A helical minibinder against the ribosomal silencing factor RsfS

The starting design is a 73-residue minibinder that lays two helices against RsfS, a ribosomal silencing factor from Bacteroidota. All structures and binding outcomes here are computed predictions, and none comes from an experiment.

Target sequence: MDQTTTLLNAVIAGIQEKKGKNIATVNLSRLSGAICEYMVICEGNSPTQVSALSDSVWDFARKNAGEKPLSIEGNQTALWIGMDYGTVLVHIFMPEQREFYNLDNLWADVPVTRIPNPD

Starting binder sequence: MSKEVRRRIENIKKLEERLEKFKEAYEELEKFPEENKDLIKIVKRVIEVIEKQLEGMKKELKELIEKEEKENQ

Predicted complex (target, then binder):
Amino acid sequence: MDQTTTLLNAVIAGIQEKKGKNIATVNLSRLSGAICEYMVICEGNSPTQVSALSDSVWDFARKNAGEKPLSIEGNQTALWIGMDYGTVLVHIFMPEQREFYNLDNLWADVPVTRIPNPD
Amino acid sequence: MSKEVRRRIENIKKLEERLEKFKEAYEELEKFPEENKDLIKIVKRVIEVIEKQLEGMKKELKELIEKEEKENQ
Repeated sequence: MDQTTTLLNAVIAGIQEKKGKNIATVNLSRLSGAICEYMVICEGNSPTQVSALSDSVWDFARKNAGEKPLSIEGNQTALWIGMDYGTVLVHIFMPEQREFYNLDNLWADVPVTRIPNPD
Repeated sequence: MSKEVRRRIENIKKLEERLEKFKEAYEELEKFPEENKDLIKIVKRVIEVIEKQLEGMKKELKELIEKEEKENQ
């Protein structure tokens, strides 16, 4: 399994650990000139949960993939936290911000995988 | 023009339309740059990703059109 896939799986696991919802992965790797391979998009129900999701992703990426992000933005408000791992961009939203920015449907011709929420 | 060329033109047009909506959102955030500091940075990163992908898609389209023109001569 290559390093980007290992990182992607670690990110997803980190989101699931803190009960992140509506996880979607956008596969950009087939597009010519792409500067990242995946966007991972999810949501938390409060700024506290959004922050906890970010912390969990950090921990899982470190432990399971040996990766640190190049940058993290949005921590202060926790309405939308972006974690940039280079090949993987992680977006953790409050639901209102996710709906407004609509990253899920930004691209016309790329695979989008949606991961079921656990009950 | 070929079916593949038409498909690529349509996909580029769709992404350009979506990029414009993102740029409009960016412009609204810039009206209050201190309040929106974090969001501005994230949105700029997303715009950069989209713009680079458009660059690549347009380059591939140009190359495909040139290839098809040479094959038809």

The binder's first helix rests against target Tyr101, Leu103, Leu106 and Trp107. Its second crosses the strands bearing target Glu73 and Trp80 and reaches the loop around target Ile35. Each variant is compared with the template, the best design so far. Residues belong to the binder unless marked as the target's.

The first variant has arginine in place of Leu39 and leucine in place of Ile42, both second-helix residues touching target Trp80. It shows better predicted binding and becomes the template. Arg39 adds contact with target Tyr101 and a hydrogen bond to target Gln97, while Leu42 keeps its predecessor's partners. Either longer reach or altered branching could help.

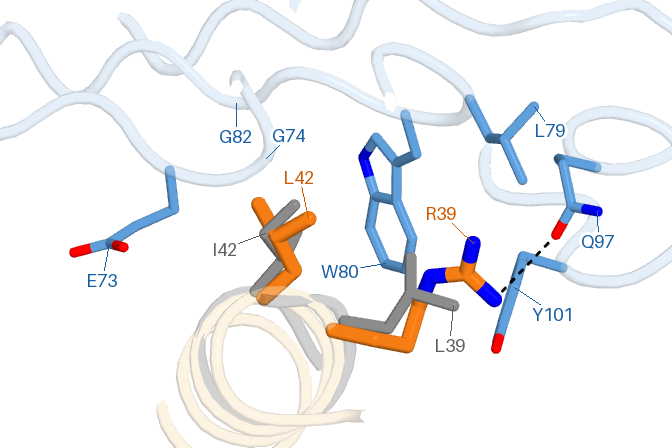
Leucine in place of Ile42 and arginine in place of Leu39 near target Trp80, Gln97 and Tyr101, with old side chains gray, new ones orange and target residues blue. Only one of the repeated predictions is pictured each time, with dashes for its possible hydrogen bonds; the text goes by what most predictions agree on, which may be fewer bonds.

Next come phenylalanine in place of Lys21, which has no steady contact, and methionine in place of Val46, which touches target Trp80 and Leu103. So edited, the binder is expected to bind more strongly, and both edits are kept. Phe21 meets target Phe100 and Tyr101, and Met46 extends to target Met39, so both helices probably bury more nonpolar surface.

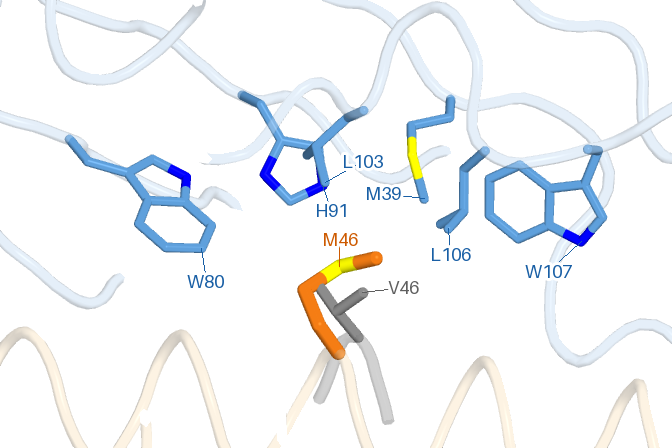
Methionine in place of Val46, with target Met39, Trp80 and Leu103.

Glutamine in place of Arg18, tyrosine in place of Phe22 and lysine in place of Ile50 alter residues that together cover target Tyr101, Leu103 and Leu106. These edits sharply lower predicted affinity. No reliable pose emerges, though polar groups may be costly to bury on this hydrophobic patch.

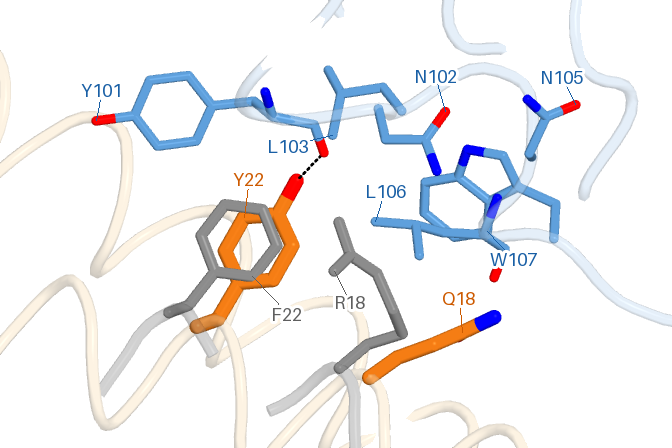
Glutamine in place of Arg18 and tyrosine in place of Phe22, with target Tyr101, Leu103 and Leu106.

Another variant has lysine in place of Leu15, leucine in place of Phe22 and isoleucine in place of Glu60, whose partners include target Leu106, Tyr101 and Ser32, respectively. Modelled binding goes far down. Lys15 forms a salt bridge with target Asp109, but Leu22 only grazes target Tyr101 and Ile60 loses a hydrogen bond. The new charge pair apparently cannot repay these losses.

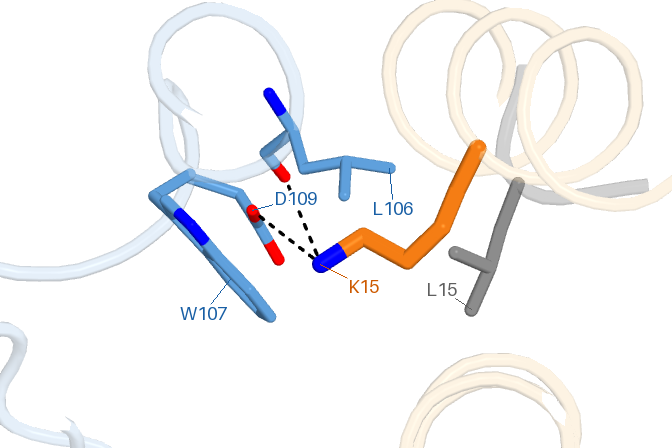
Lysine in place of Leu15, with target Leu106, Trp107 and Asp109.

Tyrosine goes in place of both Phe22, which lies on target Tyr101 and Leu103, and Leu42, which lies on target Glu73 and Trp80. The predicted effect is much weaker binding. The pose is too uncertain for contacts to explain why.

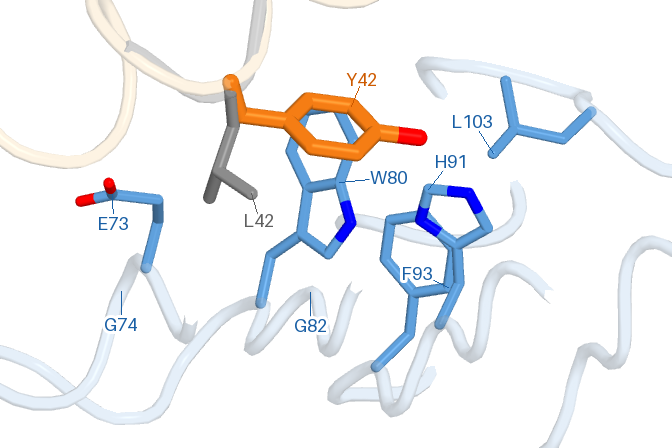
Tyrosine in place of Leu42, laid onto the template's pose, with target Glu73, Trp80 and His91.

Leucine in place of Arg39, which touches target Trp80 and Tyr101, accompanies lysine in place of Arg45, which pairs with target Asp84. Affinity is estimated to be close to that of the template, which is retained. Lys45 keeps the salt bridge and Leu39 still touches target Trp80, suggesting that the extra contacts of Arg39 are dispensable.

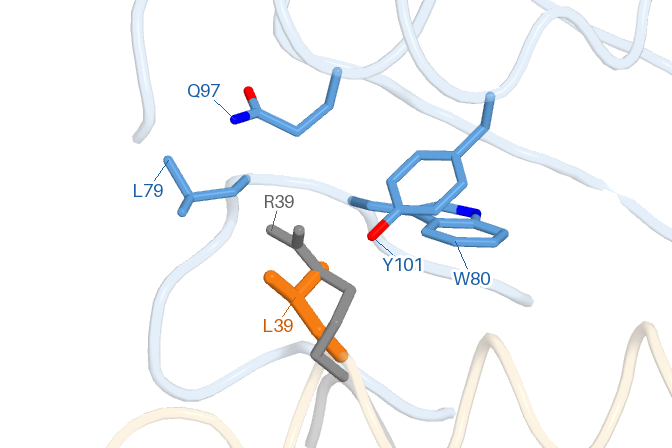
Leucine in place of Arg39, with target Trp80 and Tyr101.

The next variant has phenylalanine in place of Lys37, which brushes target Gln76, and alanine in place of Leu42, over target Glu73 and Trp80. It shows much poorer predicted binding. Phe37 settles against target Gln76, but Ala42 loses target Glu73 and Arg39 loses its aromatic partners. Alanine may leave this region underfilled.

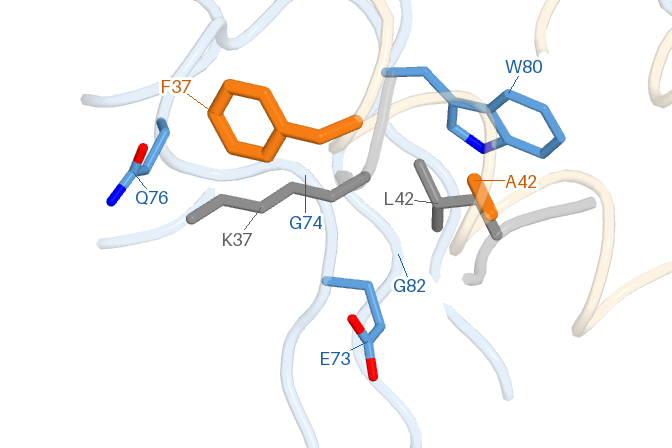
Alanine in place of Leu42 and phenylalanine in place of Lys37, with target Glu73, Gln76 and Trp80.

Methionine in place of Phe22, on target Tyr101 and Leu103, joins threonine in place of Asp38, hydrogen-bonded to target Gln76, and histidine in place of Lys41, paired with target Glu73. With these edits, the binder is expected to bind far less strongly. Met22 misses target Leu103, Thr38 loses the hydrogen bond, and His41 trades a salt bridge for a hydrogen bond. Any of these could contribute.

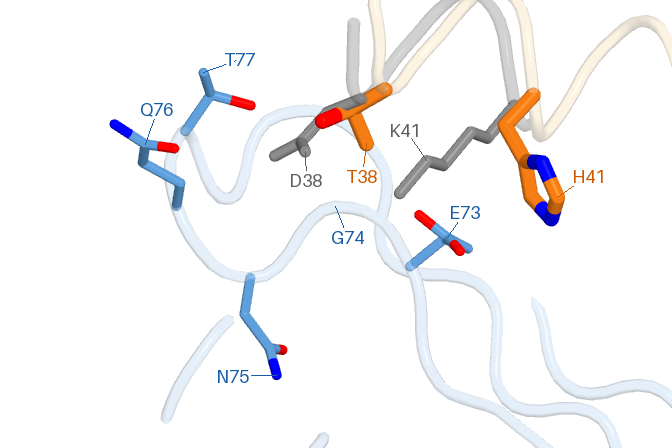
Threonine in place of Asp38 and histidine in place of Lys41, with target Glu73, Gly74 and Gln76.

Leucine in place of Phe22, again on target Tyr101 and Leu103, now comes with proline in place of Asp38, beside target Gly74 and Gln76. The pair lowers computed affinity. Both new residues merely skim the target, and proline may also disturb the second helix.

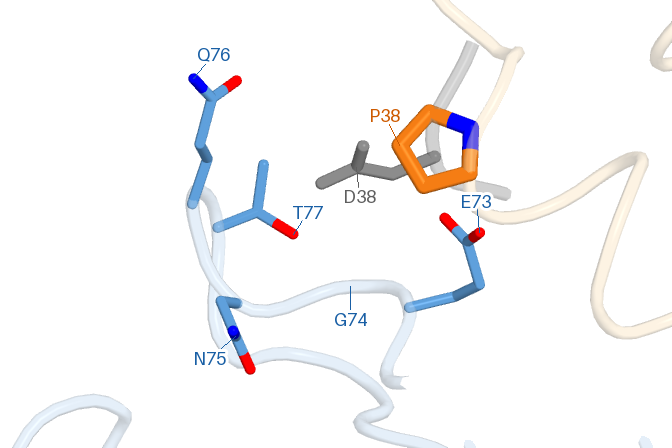
Proline in place of Asp38, with target Glu73, Gly74 and Gln76.

On the first helix, isoleucine in place of Leu15 and tryptophan in place of Arg18 change neighbours of target Leu106, while valine in place of Phe21 changes a partner of target Phe100 and Tyr101. Predicted binding falls steeply. Ile15 and Trp18 still touch target Leu106, but the Arg18 hydrogen bond to the backbone of target Tyr101 disappears, and Val21 reaches only target Phe100. A looser hold on that tyrosine is a plausible cause.

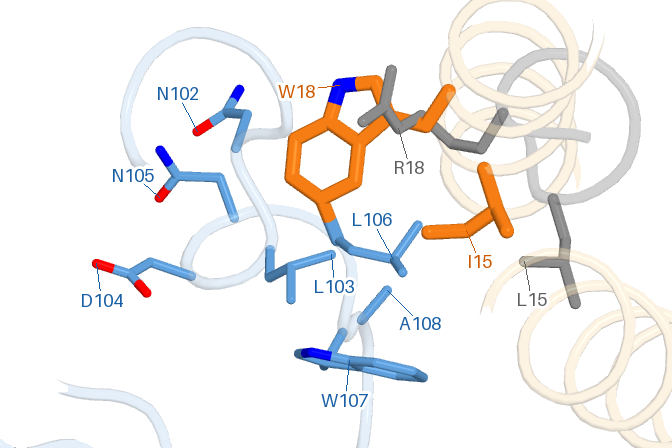
Tryptophan in place of Arg18 and isoleucine in place of Leu15, with target Asn102 and Leu106.

Tyrosine in place of Arg7, which pairs with target Asp109, accompanies tryptophan in place of Arg39, against target Trp80 and Tyr101. The expected effect is much weaker binding. Tyr7 touches the aspartate without a salt bridge, and Trp39 moves to target Leu79 and Gln97, apparently poor substitutes for the old contacts.

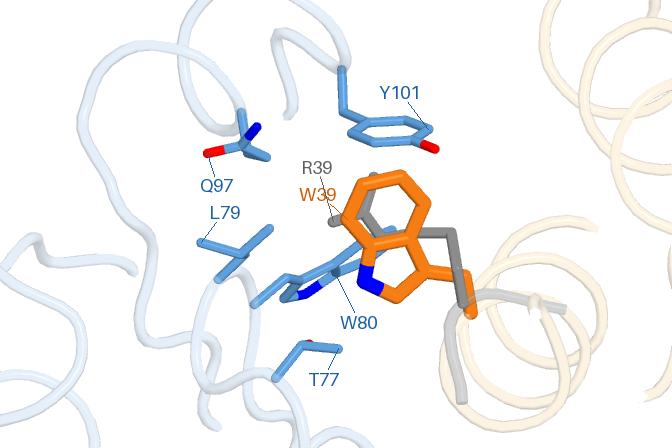
Tryptophan in place of Arg39, with target Leu79, Trp80 and Gln97.

Glutamate in place of Leu42, on target Glu73 and Trp80, is combined with phenylalanine in place of Val49, on target Ile35 and Trp107. Estimated affinity is near that of the template, which stays. The pose shifts, Glu42 hydrogen-bonds to target Tyr101, and Phe49 adds target Met39, Leu89 and Leu106. Phe21 and Phe22 each lose a partner, so gains and losses may cancel.

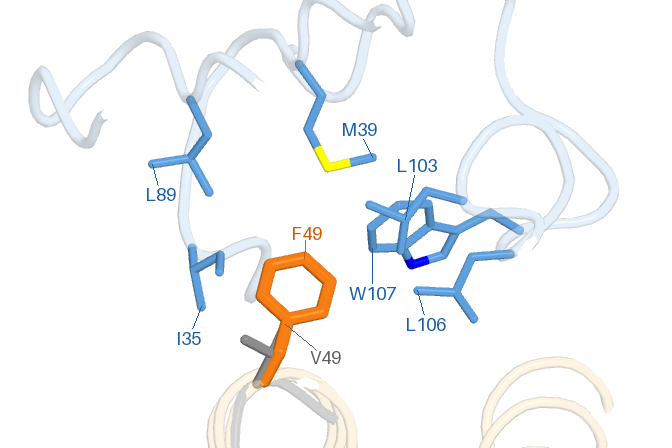
Phenylalanine in place of Val49, with the old binder laid onto the new pose beside target Ile35, Met39, Leu89 and Trp107.

Another variant has tyrosine in place of Arg18, bonded to the backbone of target Tyr101, and arginine in place of Lys52, which grazes target Gly33. It shows poorer modelled binding. Tyr18 hydrogen-bonds to target Asn102 and Asn105, and Arg52 meets target Ile35. These additions may be worth less than the charge or backbone bond of Arg18.

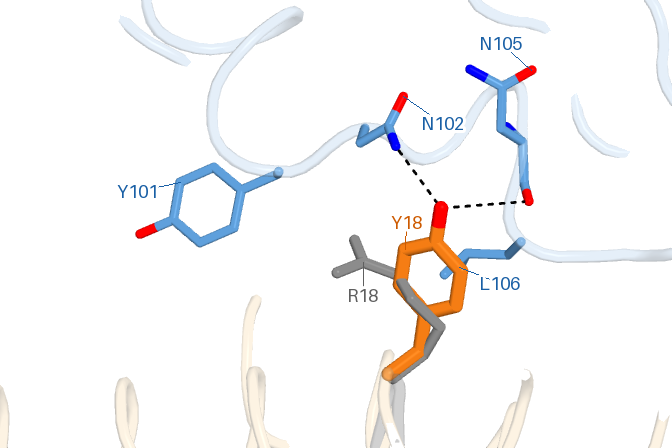
Tyrosine in place of Arg18, with target Tyr101, Asn102 and Asn105.

Phenylalanine in place of Arg18, beside target Tyr101 and Leu106, joins valine in place of Gln53, beside target Leu31 and Ser32. The edited binder is predicted to bind less strongly. Phe18 lies against target Asn102, Asn105 and Leu106, and Val53 reaches target Trp107. Neither side chain can replace the old hydrogen bonds to the target's backbone, which may explain the decline.

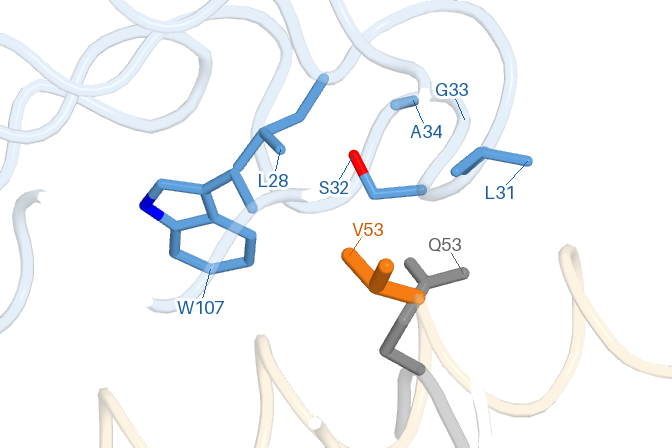
Valine in place of Gln53, with target Leu31, Ser32 and Trp107.

Histidine in place of Lys14, which has no steady partner, comes with leucine in place of Arg39, on target Trp80 and Tyr101, and phenylalanine in place of Val49, on target Ile35 and Trp107. Together they raise predicted affinity, and this variant becomes the template. His14 hydrogen-bonds to the backbone of target Asn105 and Leu106 and touches target Trp107 and Ala108. Phe49 adds target Cys36, Met39 and Leu89, while Leu39 keeps target Trp80. The new rings probably secure a loop and fill a hydrophobic hollow, though their shares cannot be separated.

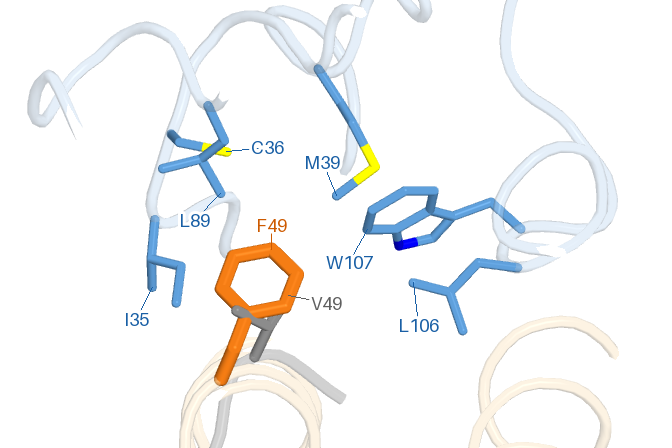
Phenylalanine in place of Val49, with target Ile35, Cys36, Met39, Leu89 and Trp107.

Valine in place of Gln53, now bonded to the backbone of target Gly33 and Ile35, is paired with leucine in place of Met57, which brushes the same loop. Computed binding stays about level, and the template stands. Val53 touches target Leu31, Ala34 and Trp107, while Leu57 remains peripheral. Nonpolar contact may offset the lost bonds here, hinting that the earlier decline with Val53 owes more to replacing Arg18.

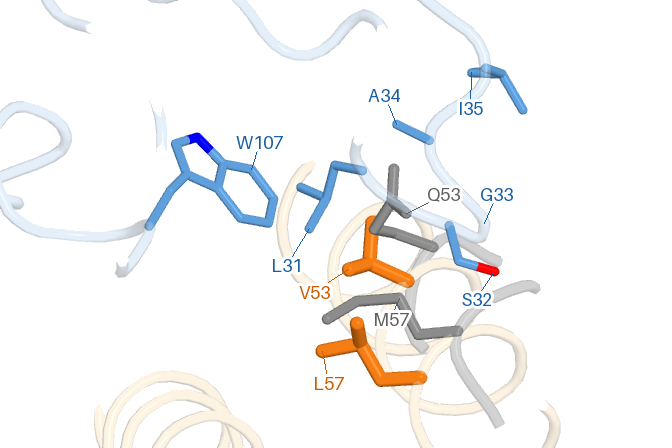
Valine in place of Gln53 and leucine in place of Met57, with target Leu31, Ala34 and Trp107.

Lysine in place of His14, on the loop around target Leu106, accompanies glutamine in place of Phe21, on target Phe100 and Tyr101. The predicted effect is weaker binding. Neither flexible replacement makes a lasting contact, which supports a role for at least one of the rings.

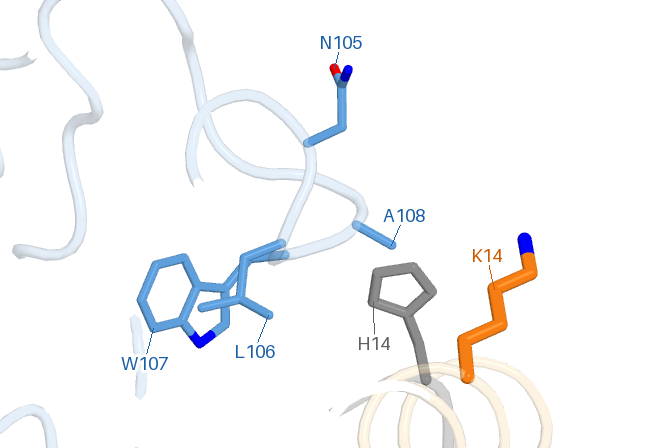
Lysine in place of His14, with target Asn105, Leu106, Trp107 and Ala108.

Serine in place of Leu42, on target Glu73 and Trp80, joins glutamate in place of Val43, on target Tyr101. Affinity is estimated to be lower than the template's. Ser42 hydrogen-bonds to the backbone of target Trp80 and Glu43 to target Tyr101, but these bonds may not repay the lost nonpolar packing and the cost of shedding water.

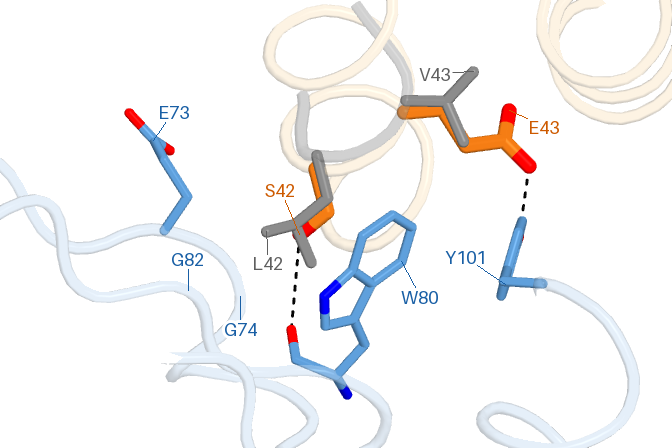
Serine in place of Leu42 and glutamate in place of Val43, with target Trp80 and Tyr101.

The best design has histidine in place of Lys14, phenylalanine in place of Lys21, leucine in place of Ile42, methionine in place of Val46 and phenylalanine in place of Val49. It is predicted to bind far better than the start, with a confidently modelled interface.

Final binder sequence: MSKEVRRRIENIKHLEERLEFFKEAYEELEKFPEENKDLIKLVKRMIEFIEKQLEGMKKELKELIEKEEKENQ

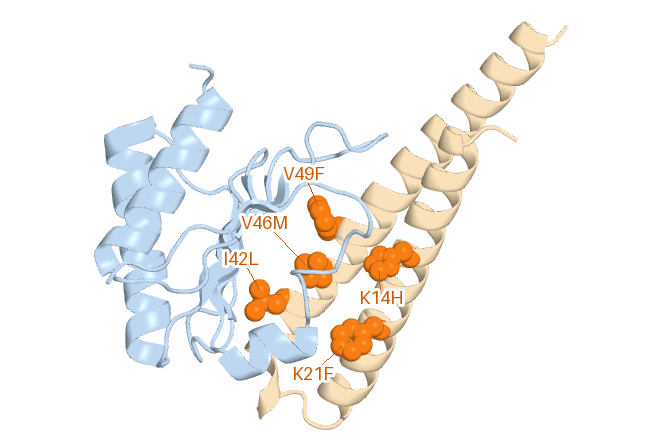
The final complex, with the target pale blue, the binder pale orange and side chains that differ from the start as orange spheres.

The predictions favor a broad hydrophobic face, although edits always come in groups and individual roles remain inferences. Phe21 and Phe22 cover the patch around target Tyr101, Leu42 and Met46 cover target Trp80, and Phe49 fits among target Ile35, Met39 and Trp107. Around this face they favor His14, Arg18 and Asp38 bonding to the target's backbone, with positive charges near target Glu73 and Asp109. Binder position 39 accepts leucine or arginine, and position 53 can tolerate valine.

The predictions argue against replacing Phe22, shrinking Phe21 or Leu42, putting aromatic rings at binder positions 18 or 39, and putting a charge in place of Ile50. Added hydrogen bonds seldom appear to compensate when hydrophobic packing is given up to make them.